# Fitting a nanobody to the edge of a stress-response A/B barrel

How does a protein grip a surface that offers so little to hold? The target is a stress-response A/B barrel domain-containing protein from Alphaproteobacteria, possibly just one domain of it. The site runs from a helix through a loop into a strand and is rich in alanine and valine, with few charges. A binder must find both attachment and specificity in this sparse chemistry.

Target sequence: MHRHTVLFNLKEDANETQVIERLRELAALPTVVAMVLEENIVPISDNSPYKWCLIGDFNDTDAREAYEKHETHVDIIRTTFLPNISGFIMSDINF

Starting nanobody: QVQLQESGGGLVQAGGSLRLSCAASGTISNIVYTGWYRQAPGKERELVAGIWSSGSTTYADSVKSRFTISRDNAKNTVYLQMNSLKPEDTAVYYCAALRDESGLRMYWGQGTQVTVSS

A model of the two together, with the target as the first chain:
Amino acid sequence: MHRHTVLFNLKEDANETQVIERLRELAALPTVVAMVLEENIVPISDNSPYKWCLIGDFNDTDAREAYEKHETHVDIIRTTFLPNISGFIMSDINF
Amino acid sequence: QVQLQESGGGLVQAGGSLRLSCAASGTISNIVYTGWYRQAPGKERELVAGIWSSGSTTYADSVKSRFTISRDNAKNTVYLQMNSLKPEDTAVYYCAALRDESGLRMYWGQGTQVTVSS
């Protein structure tokens, strides 16, 4: 099992509802086992600076790589994620 | 706890049509998306078409204008109308449903073979 985690913030002028709806479509990509896309419940601070959390689970690292290379993923990242975020970090673990 | 039953696959000549059906049963509350995927021998599984609970649809470029996805909520069934079939459409076609259960989880059918002869 491979878990891909992205913590991110949106720009002040982003349409949050539209961005989040478009990002939820990533869950339909062929190799996704499960996805969580939810707001962080901890108030923003130096120790918790990101409002949004996306967690994707995959059978293995090859499945996560296929997801990232998928044309729909590339399109969503280029047209929706990158233009609207103010920052992000990510981690990938096997378990 | 979602069971998906595909039907409607088979052998068809190029230029022909098939209609695939995906009937959902079990714990079907909170299904937010149903999609059709296909996998040809030696290739990766790809998204063909999907329909969201909002009614919004998406299609792979290779099938748009030829394939149409639709939903009958009364029957808990999603259809894929496949027109102008080509040999390159030959694959196992899988139905999958995305359920919102404290996270988005995908449930898969067993697949149905579609073979398009030239």
């Amino acid at each position: 099992m491979h878990r891909h985690t992205v913590l991110f913030n949106l720009k002040e002028d982003a349409n949050e509802t539209q961005v989040i709806e478009r990002l939820r479509e990533l869950a339909a990509l062929p190799t996704v086992v499960a996805m969580v896309l939810e707001e962080n419940i901890v108030p923003i601070s130096d120790n918790s600076p990101y409002k949004w959390c996306l967690i994707g689970d995959f059978n293995d690292t090859d499945a996560r790589e296929a997801y990232e290379k998928h044309e729909t993923h590339v399109d969503i990242i280029r047209t929706t994620f990158l233009p609207n975020i103010s920052g992000f970090i990510m981690s990938d673990i096997n378990f | 706890q979602v069971q998906l039953q595909e039907s409607g696959g088979g052998l068809v000549q190029a230029g022909g049509s098939l209609r695939l059906s995906c009937a959902a049963s079990g714990t079907i509350s909170n299904i937010v998306y149903t999609g059709w995927y296909r996998q040809a021998p030696g290739k990766e599984r790809e998204l063909v078409a999907g329909i969201w609970s909002s009614g919004s649809t998406t299609y792979a470029d290779s099938v748009k204008s030829r394939f149409t996805i639709s939903r009958d909520n009364a029957k808990n069934t999603v259809y894929l109308q496949m027109n102008s079939l080509k040999p390159e459409d030959t694959a196992v076609y899988y139905c999958a449903a995305l359920r919102d259960e404290s996270g988005l989880r995908m449930y898969w059918g067993q697949g149905t073979q579609v073979t398009v002869s030239s």

Every structure and change in binding described here is calculated by a model that evaluates predicted interfaces, and none is measured. Numbering is sequential along each chain and follows no antibody scheme. All edits are to the nanobody, and each variant is built on and compared with the template, the best design so far. The starting design has no reliable pose on the target.

## 1. Edits in two loops

Problem: What follows from Y33->F/D100->Y/M106->N, which removes a hydroxyl in CDR1 and a charge in CDR3, and makes position 106 polar? None of the old residues has an established contact.

Solution: The variant is a poorer predicted binder. It also lacks a trustworthy pose, so contacts cannot explain why.

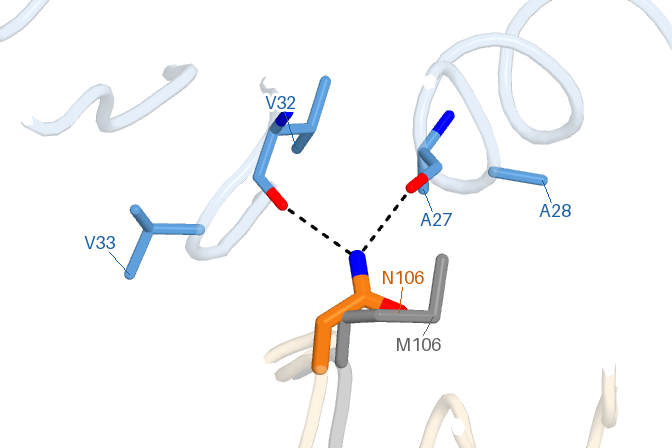
M106->N near target A27, A28, V32 and V33, with the old side chain gray, the new one orange and target residues blue. Throughout, dashed lines are the polar contacts of just the one model drawn; the text goes by what most predictions agree on, which may be fewer bonds.

## 2. Moving a branch

Problem: L104, in CDR3, has no known partner yet. Does L104->I, which moves the side-chain branch next to the backbone, matter?

Solution: It scores below the template. The placement stays uncertain, leaving the reason open.

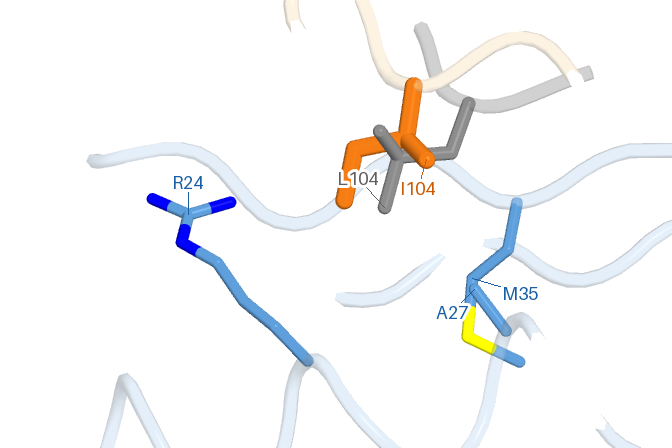
L104->I beside target R24, A27 and M35.

## 3. A greasier CDR3

Problem: S102->I/L104->M/M106->F adds hydrophobic bulk at positions with no defined contacts. How does the loop fare?

Solution: This too is a poorer predicted binder. Extra nonpolar surface, at least in this arrangement, yields no dependable pose.

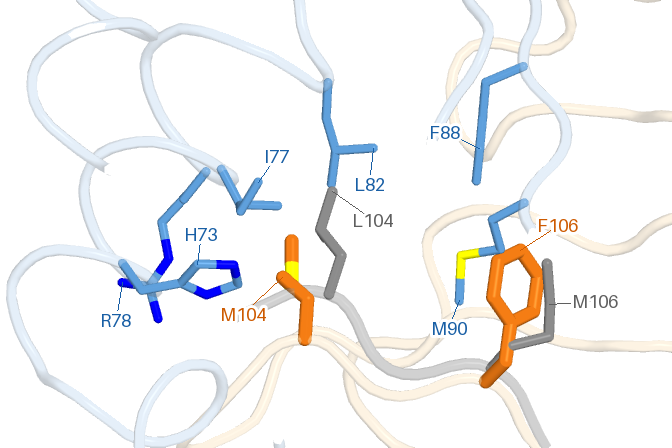
L104->M/M106->F near target H73, I77, F88 and M90, with the old binder laid onto the new pose.

## 4. Two tyrosines

Problem: Tyrosine can both pack and hydrogen-bond. What does D100->Y/L104->Y do for two CDR3 positions without assigned partners?

Solution: The pair scores below the template. Neither ring can be placed with confidence, and their effects cannot be separated.

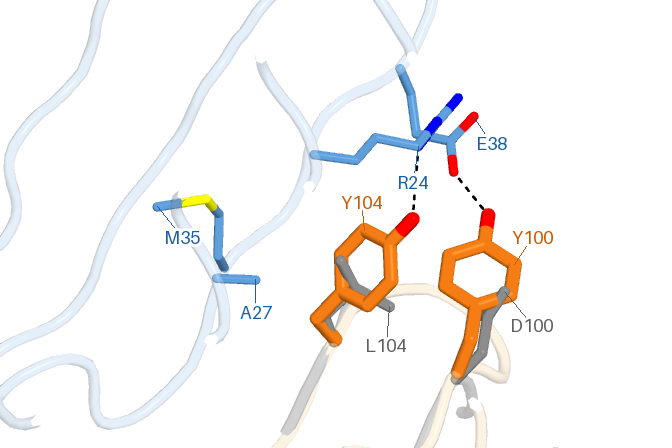
D100->Y/L104->Y with target R24, A27, M35 and E38.

## 5. Leucine for aspartate

Problem: D100 has no established contact. What happens when D100->L trades its charge for hydrocarbon?

Solution: The result is a poorer predicted binder, again without a settled pose. Removing this acid is evidently no remedy in itself.

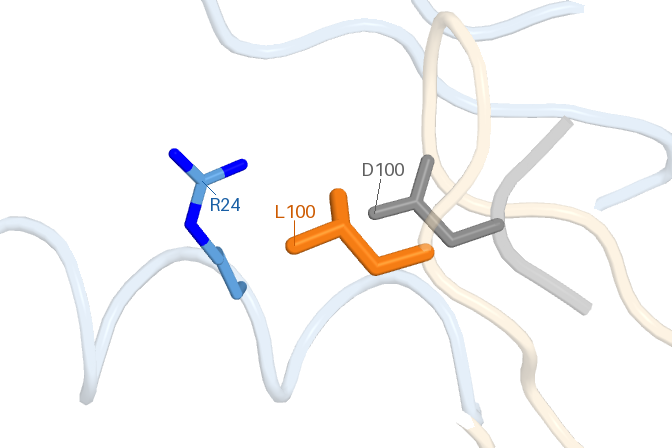
D100->L near target R24.

## 6. Glutamate for aspartate

Problem: D100->E keeps the charge of the same unpartnered residue and adds one methylene. What is the effect?

Solution: The variant scores above the template and replaces it. A credible pose appears, with E100 forming a salt bridge to target R24, though it also lies near the like charge of target E38. The extra length probably lets the carboxylate reach the arginine.

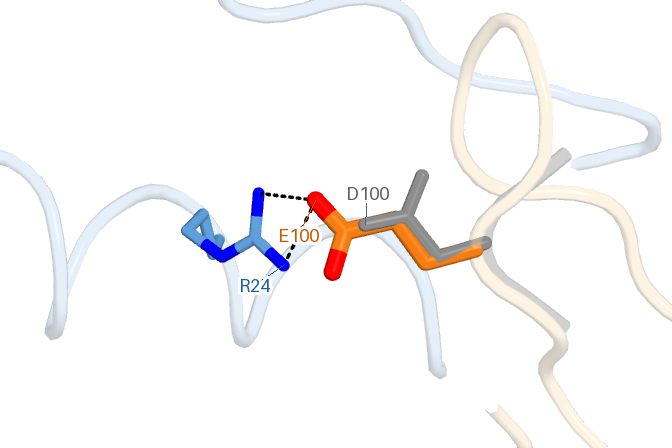
D100->E near target R24.

## 7. Larger and less polar

Problem: In CDR3, L98 rests against target A27, while S102 grazes target V36 and R105 brushes target V33 and A34. What comes of L98->Y/S102->F/R105->L?

Solution: It is a far poorer predicted binder, and the pose becomes unreliable. Crowding by the two rings is plausible, but any of the three edits could be responsible.

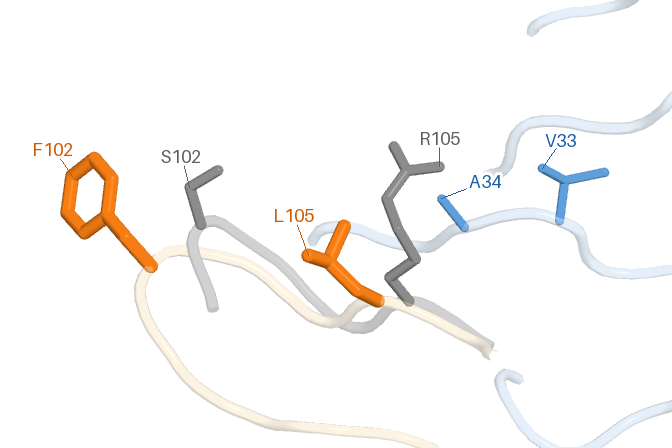
S102->F/R105->L near target V33 and A34, with the variant laid onto the earlier design's pose.

## 8. A ring at 98

Problem: L98->F stays hydrophobic but changes the shape presented to target A27. How does it compare?

Solution: It scores far below the template, with no convincing pose. This single edit suggests that the space against the helix suits leucine much more than a broad, rigid ring.

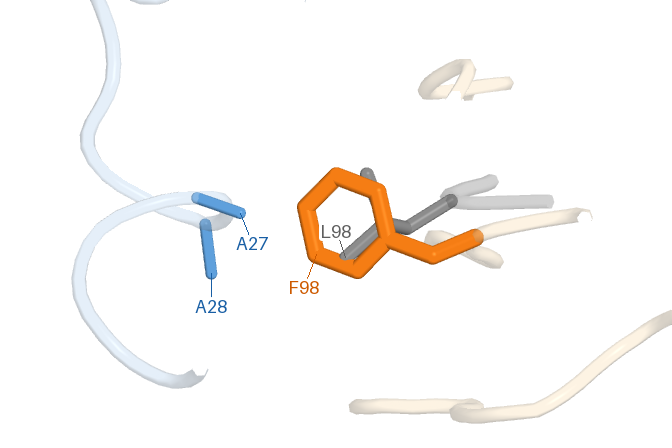
L98->F beside target A27 and A28.

## 9. Three positive charges

Problem: E100 pairs with target R24, S102 skims target V36, and M106 lies against target A28. What does E100->R/S102->R/M106->K do?

Solution: The variant is a far better predicted binder and becomes the template. K106 hydrogen-bonds to the backbone of target A27, L29 and V32, still packs on A28, and makes a main-chain hydrogen bond with V33. R100 pairs with target E38 but sits close to the like charge of R24. R102 only skims V36, and L98 gains contact with A28.

Backbone carbonyls are often left free where a helix ends, and lysine's ammonium group suits them well. That makes K106 the likeliest contributor, although three edits share the result.

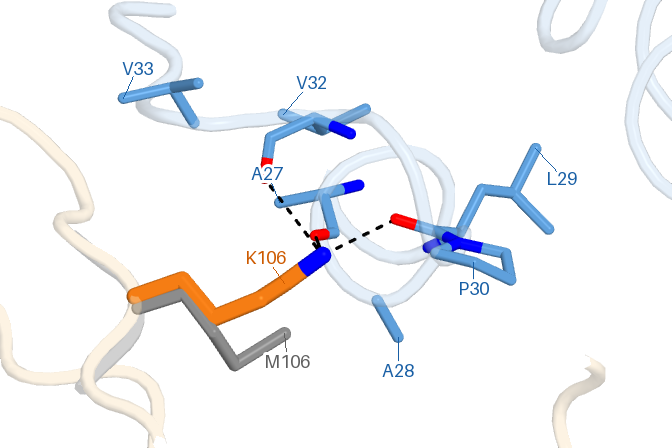
M106->K among target A27, A28, L29, P30, V32 and V33.

## 10. An acid at 98

Problem: L98 now covers target A27 and A28. What does the similarly branched but charged L98->D give?

Solution: A much poorer predicted binder results, with no reliable pose. Alanine methyl groups probably offer nothing to repay stripping water from a carboxylate.

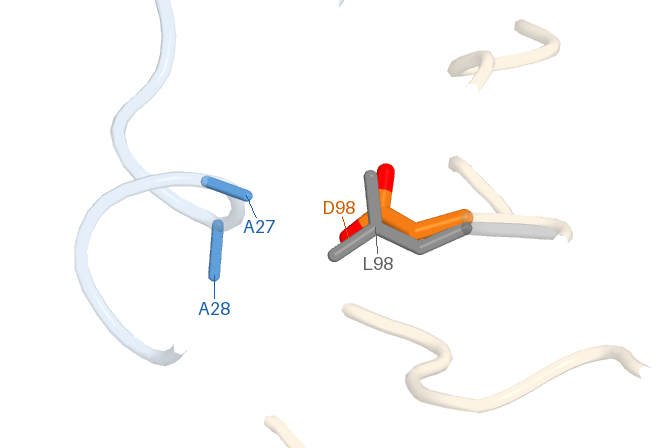
L98->D near target A27 and A28, with the variant laid onto the earlier design's pose.

## 11. Two conservative swaps

Problem: L98 touches both target alanines, A27 and A28, and R105 lightly meets target V33 and A34. How does L98->M/R105->K fare, with each chemical class preserved?

Solution: It scores far below the template. M98 keeps A27 but loses A28, while K105 makes the same faint contacts as arginine. Those small changes hardly explain so large a drop.

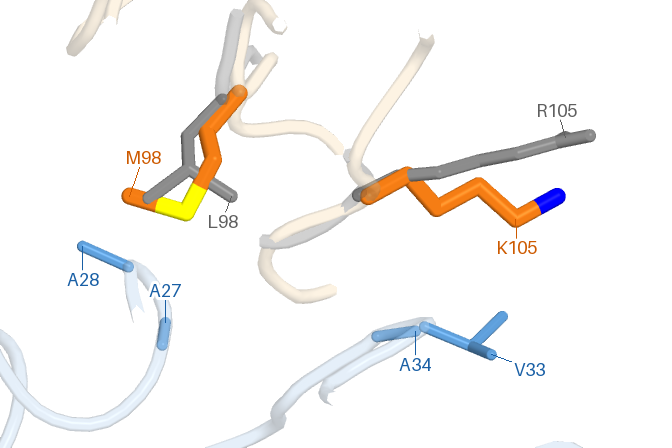
L98->M/R105->K with target A27, A28, V33 and A34.

## 12. Reversing one charge, removing another

Problem: R100 pairs with target E38 while close to R24, and R102 just reaches target V36. What follows from R100->E/R102->G?

Solution: This better predicted binder becomes the template. E100 restores the salt bridge to R24, now without a close like charge, and G102 stays at the fringe of V36. Reduced repulsion or a more flexible turn could each help. Neither arginine is needed here, which strengthens the case for K106.

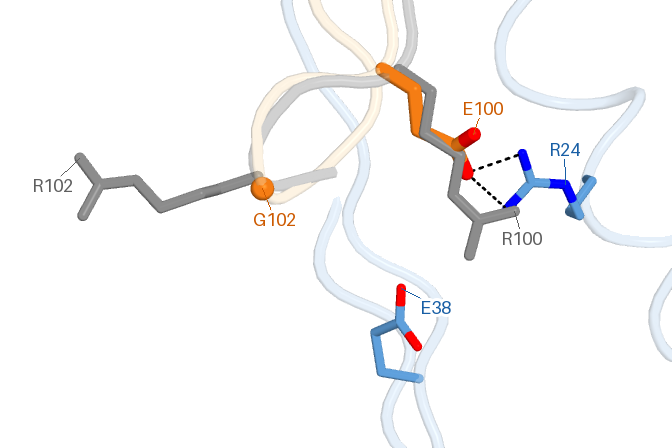
R100->E/R102->G near target R24 and E38.

## 13. Methionine alone

Problem: In this template L98 packs against target A27. What does L98->M do by itself?

Solution: The variant scores below the template, even though M98 reaches both A27 and A28. Touching more residues need not mean fitting better, and the flexible methionine may cost more to hold in place.

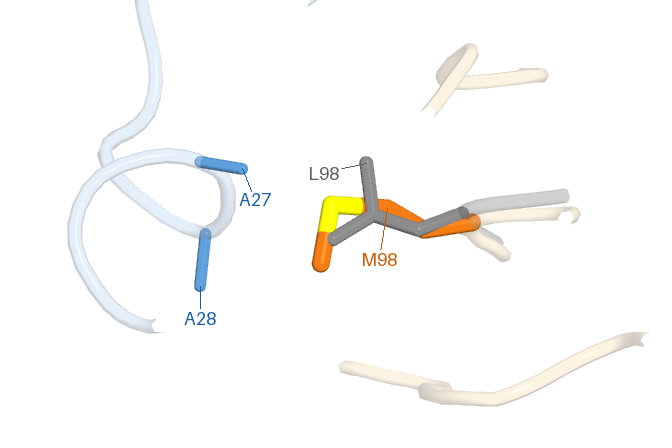
L98->M beside target A27 and A28.

## 14. A ring at 104

Problem: L104 lies against target R24 and A27, and its backbone hydrogen-bonds to that of target M35. How is L104->Y received?

Solution: It scores about level with the template, which is retained. Y104 preserves these contacts. Elsewhere, nanobody W52 gains packing on target A28 while E100 loses its salt bridge, and the two changes may offset each other.

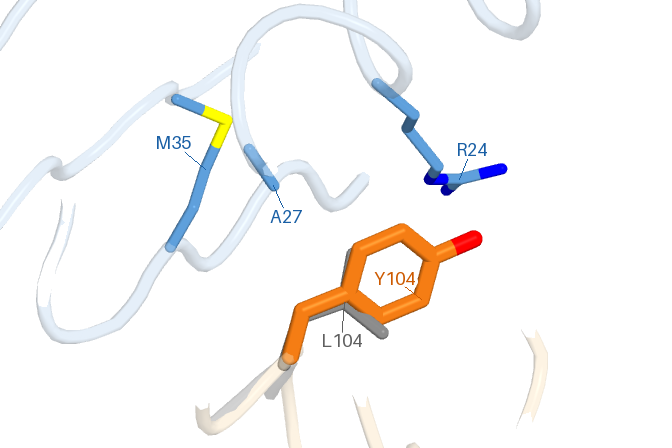
L104->Y with target R24, A27 and M35.

## 15. Changing both leucines

Problem: L98 and L104 both contact target A27, with L104 also meeting R24 and the backbone of M35. What about L98->R/L104->I?

Solution: The variant is a far poorer predicted binder and cannot be placed confidently. Arginine may bring a charge into nonpolar packing, and isoleucine alone also scored below its template in variant 2. Either or both could be at fault.

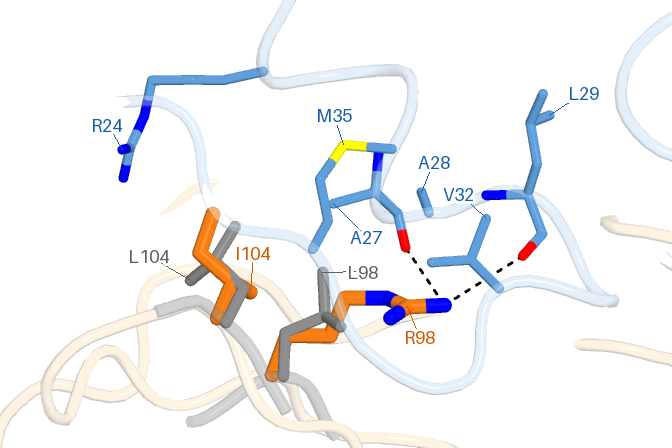
L98->R/L104->I near target R24, A27, A28 and M35.

## 16. Smaller side chains

Problem: W52, in CDR2, packs against target E25, while L98 and L104 cover target A27. What happens with W52->Y/L98->P/L104->S?

Solution: It scores far below the template, and the pose is no longer dependable. All three edits shrink packing groups and proline also constrains the backbone, so several causes are possible.

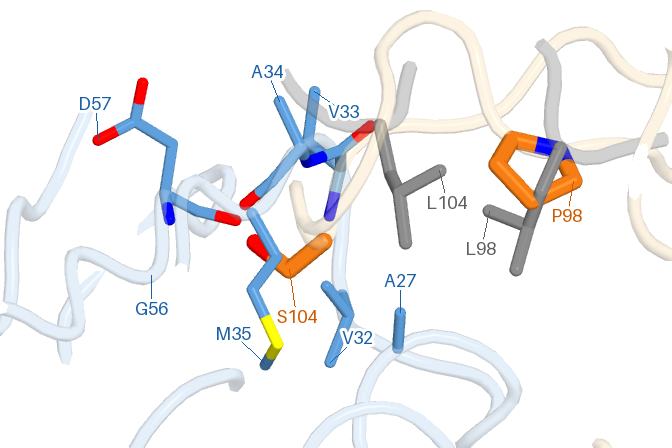
L98->P/L104->S near target A27, V33, A34 and M35, with the variant laid onto the earlier design's pose.

## 17. Arginines and a tyrosine

Problem: Y33 rests on target A28, G102 grazes target V36, and K106 bonds to the backbone of target A27, L29, V32 and V33. How does Y33->R/G102->Y/K106->R compare?

Solution: It is a much poorer predicted binder, though it keeps a pose. R33 still meets A28, and Y102 still only grazes V36. R106 retains the A27, L29 and V33 bonds but exchanges V32 for A28 and P30. Its flat guanidinium may fit less well than lysine's compact tip, but the other edits are not excluded.

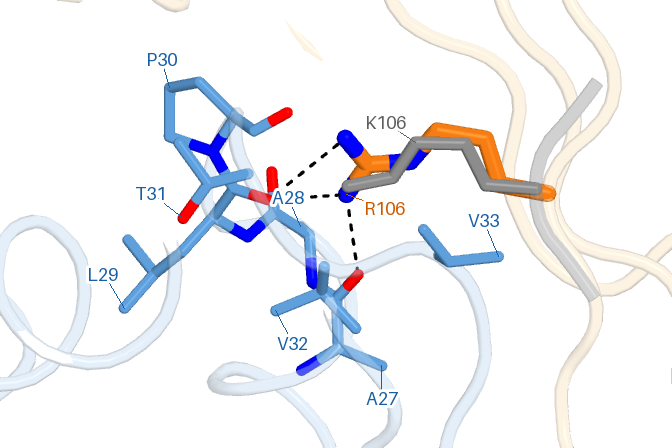
K106->R among target A27, A28, L29, P30, V32 and V33.

## 18. Branching beside the backbone

Problem: W52 meets target E25, L98 meets target A27, and K106 bonds into the target's loop. What is the effect of W52->Y/L98->I/K106->V?

Solution: The variant scores far below the template and has no reliable pose. Valine cannot supply lysine's side-chain hydrogen bonds, a likely cost alongside the two changes in packing shape.

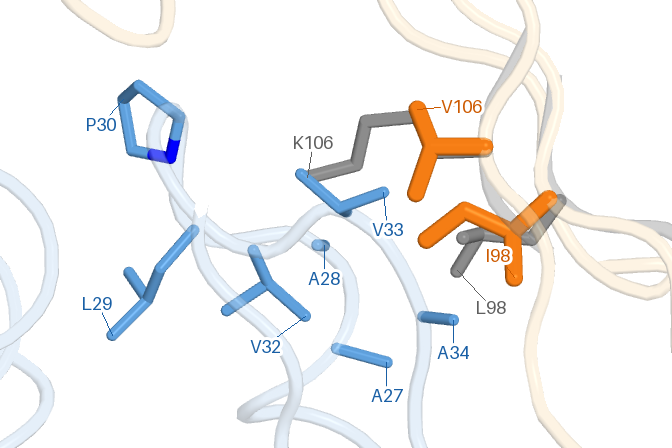
L98->I/K106->V near target A27, A28, L29 and V32, with the variant laid onto the earlier design's pose.

## 19. A hydroxyl and a charge

Problem: Y33 packs on target A28, and K106 hydrogen-bonds to the target's backbone nearby. What does Y33->F/K106->E produce?

Solution: It is a far poorer predicted binder whose placement is uncertain. Glutamate cannot donate to carbonyl oxygens and would probably repel them, although the missing tyrosine hydroxyl may also count.

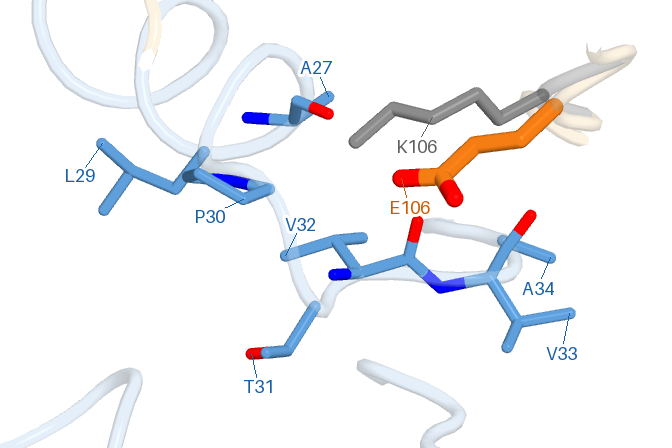
K106->E near target A27, L29, P30 and V32, with the variant laid onto the earlier design's pose.

## What this target asks of a binder

The best design is variant 12, carrying D100->E/S102->G/M106->K. It is a far better predicted binder than the start, and its interface is modelled with confidence.

Final nanobody: QVQLQESGGGLVQAGGSLRLSCAASGTISNIVYTGWYRQAPGKERELVAGIWSSGSTTYADSVKSRFTISRDNAKNTVYLQMNSLKPEDTAVYYCAALREEGGLRKYWGQGTQVTVSS

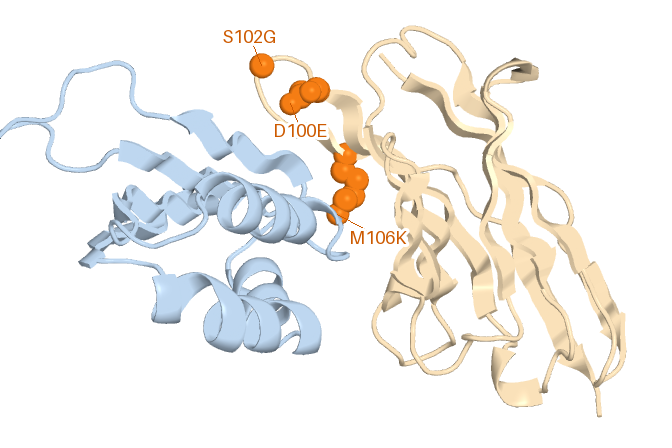
The whole final complex, with the target pale blue, the binder pale orange and side chains that differ from the start as orange spheres.

The predictions favor a binder that uses the target's backbone as well as its side chains. Lysine at nanobody position 106 hydrogen-bonds to the backbone of target A27, L29 and V32, while the main chain at 104 and 106 pairs with target M35 and V33. Lysine's role is inferred, since it was never changed alone.

Around this, the predictions favor close nonpolar packing on the helix: leucine at 98 against target A27, and leucine or tyrosine at 104 against target R24 and A27. Glutamate at 100 suits R24, though the salt bridge is not indispensable, and glycine suffices at 102. Nanobody Y33 on target A28, W52 on E25, and framework Y37, which packs on P30 and hydrogen-bonds to the A28 backbone, complete the interface without having been tested individually.

The predictions most clearly disfavor replacing L98, where phenylalanine, aspartate and methionine each score lower on their own. Less directly, they argue against exchanging K106 for an acid, a short hydrophobic residue or even arginine.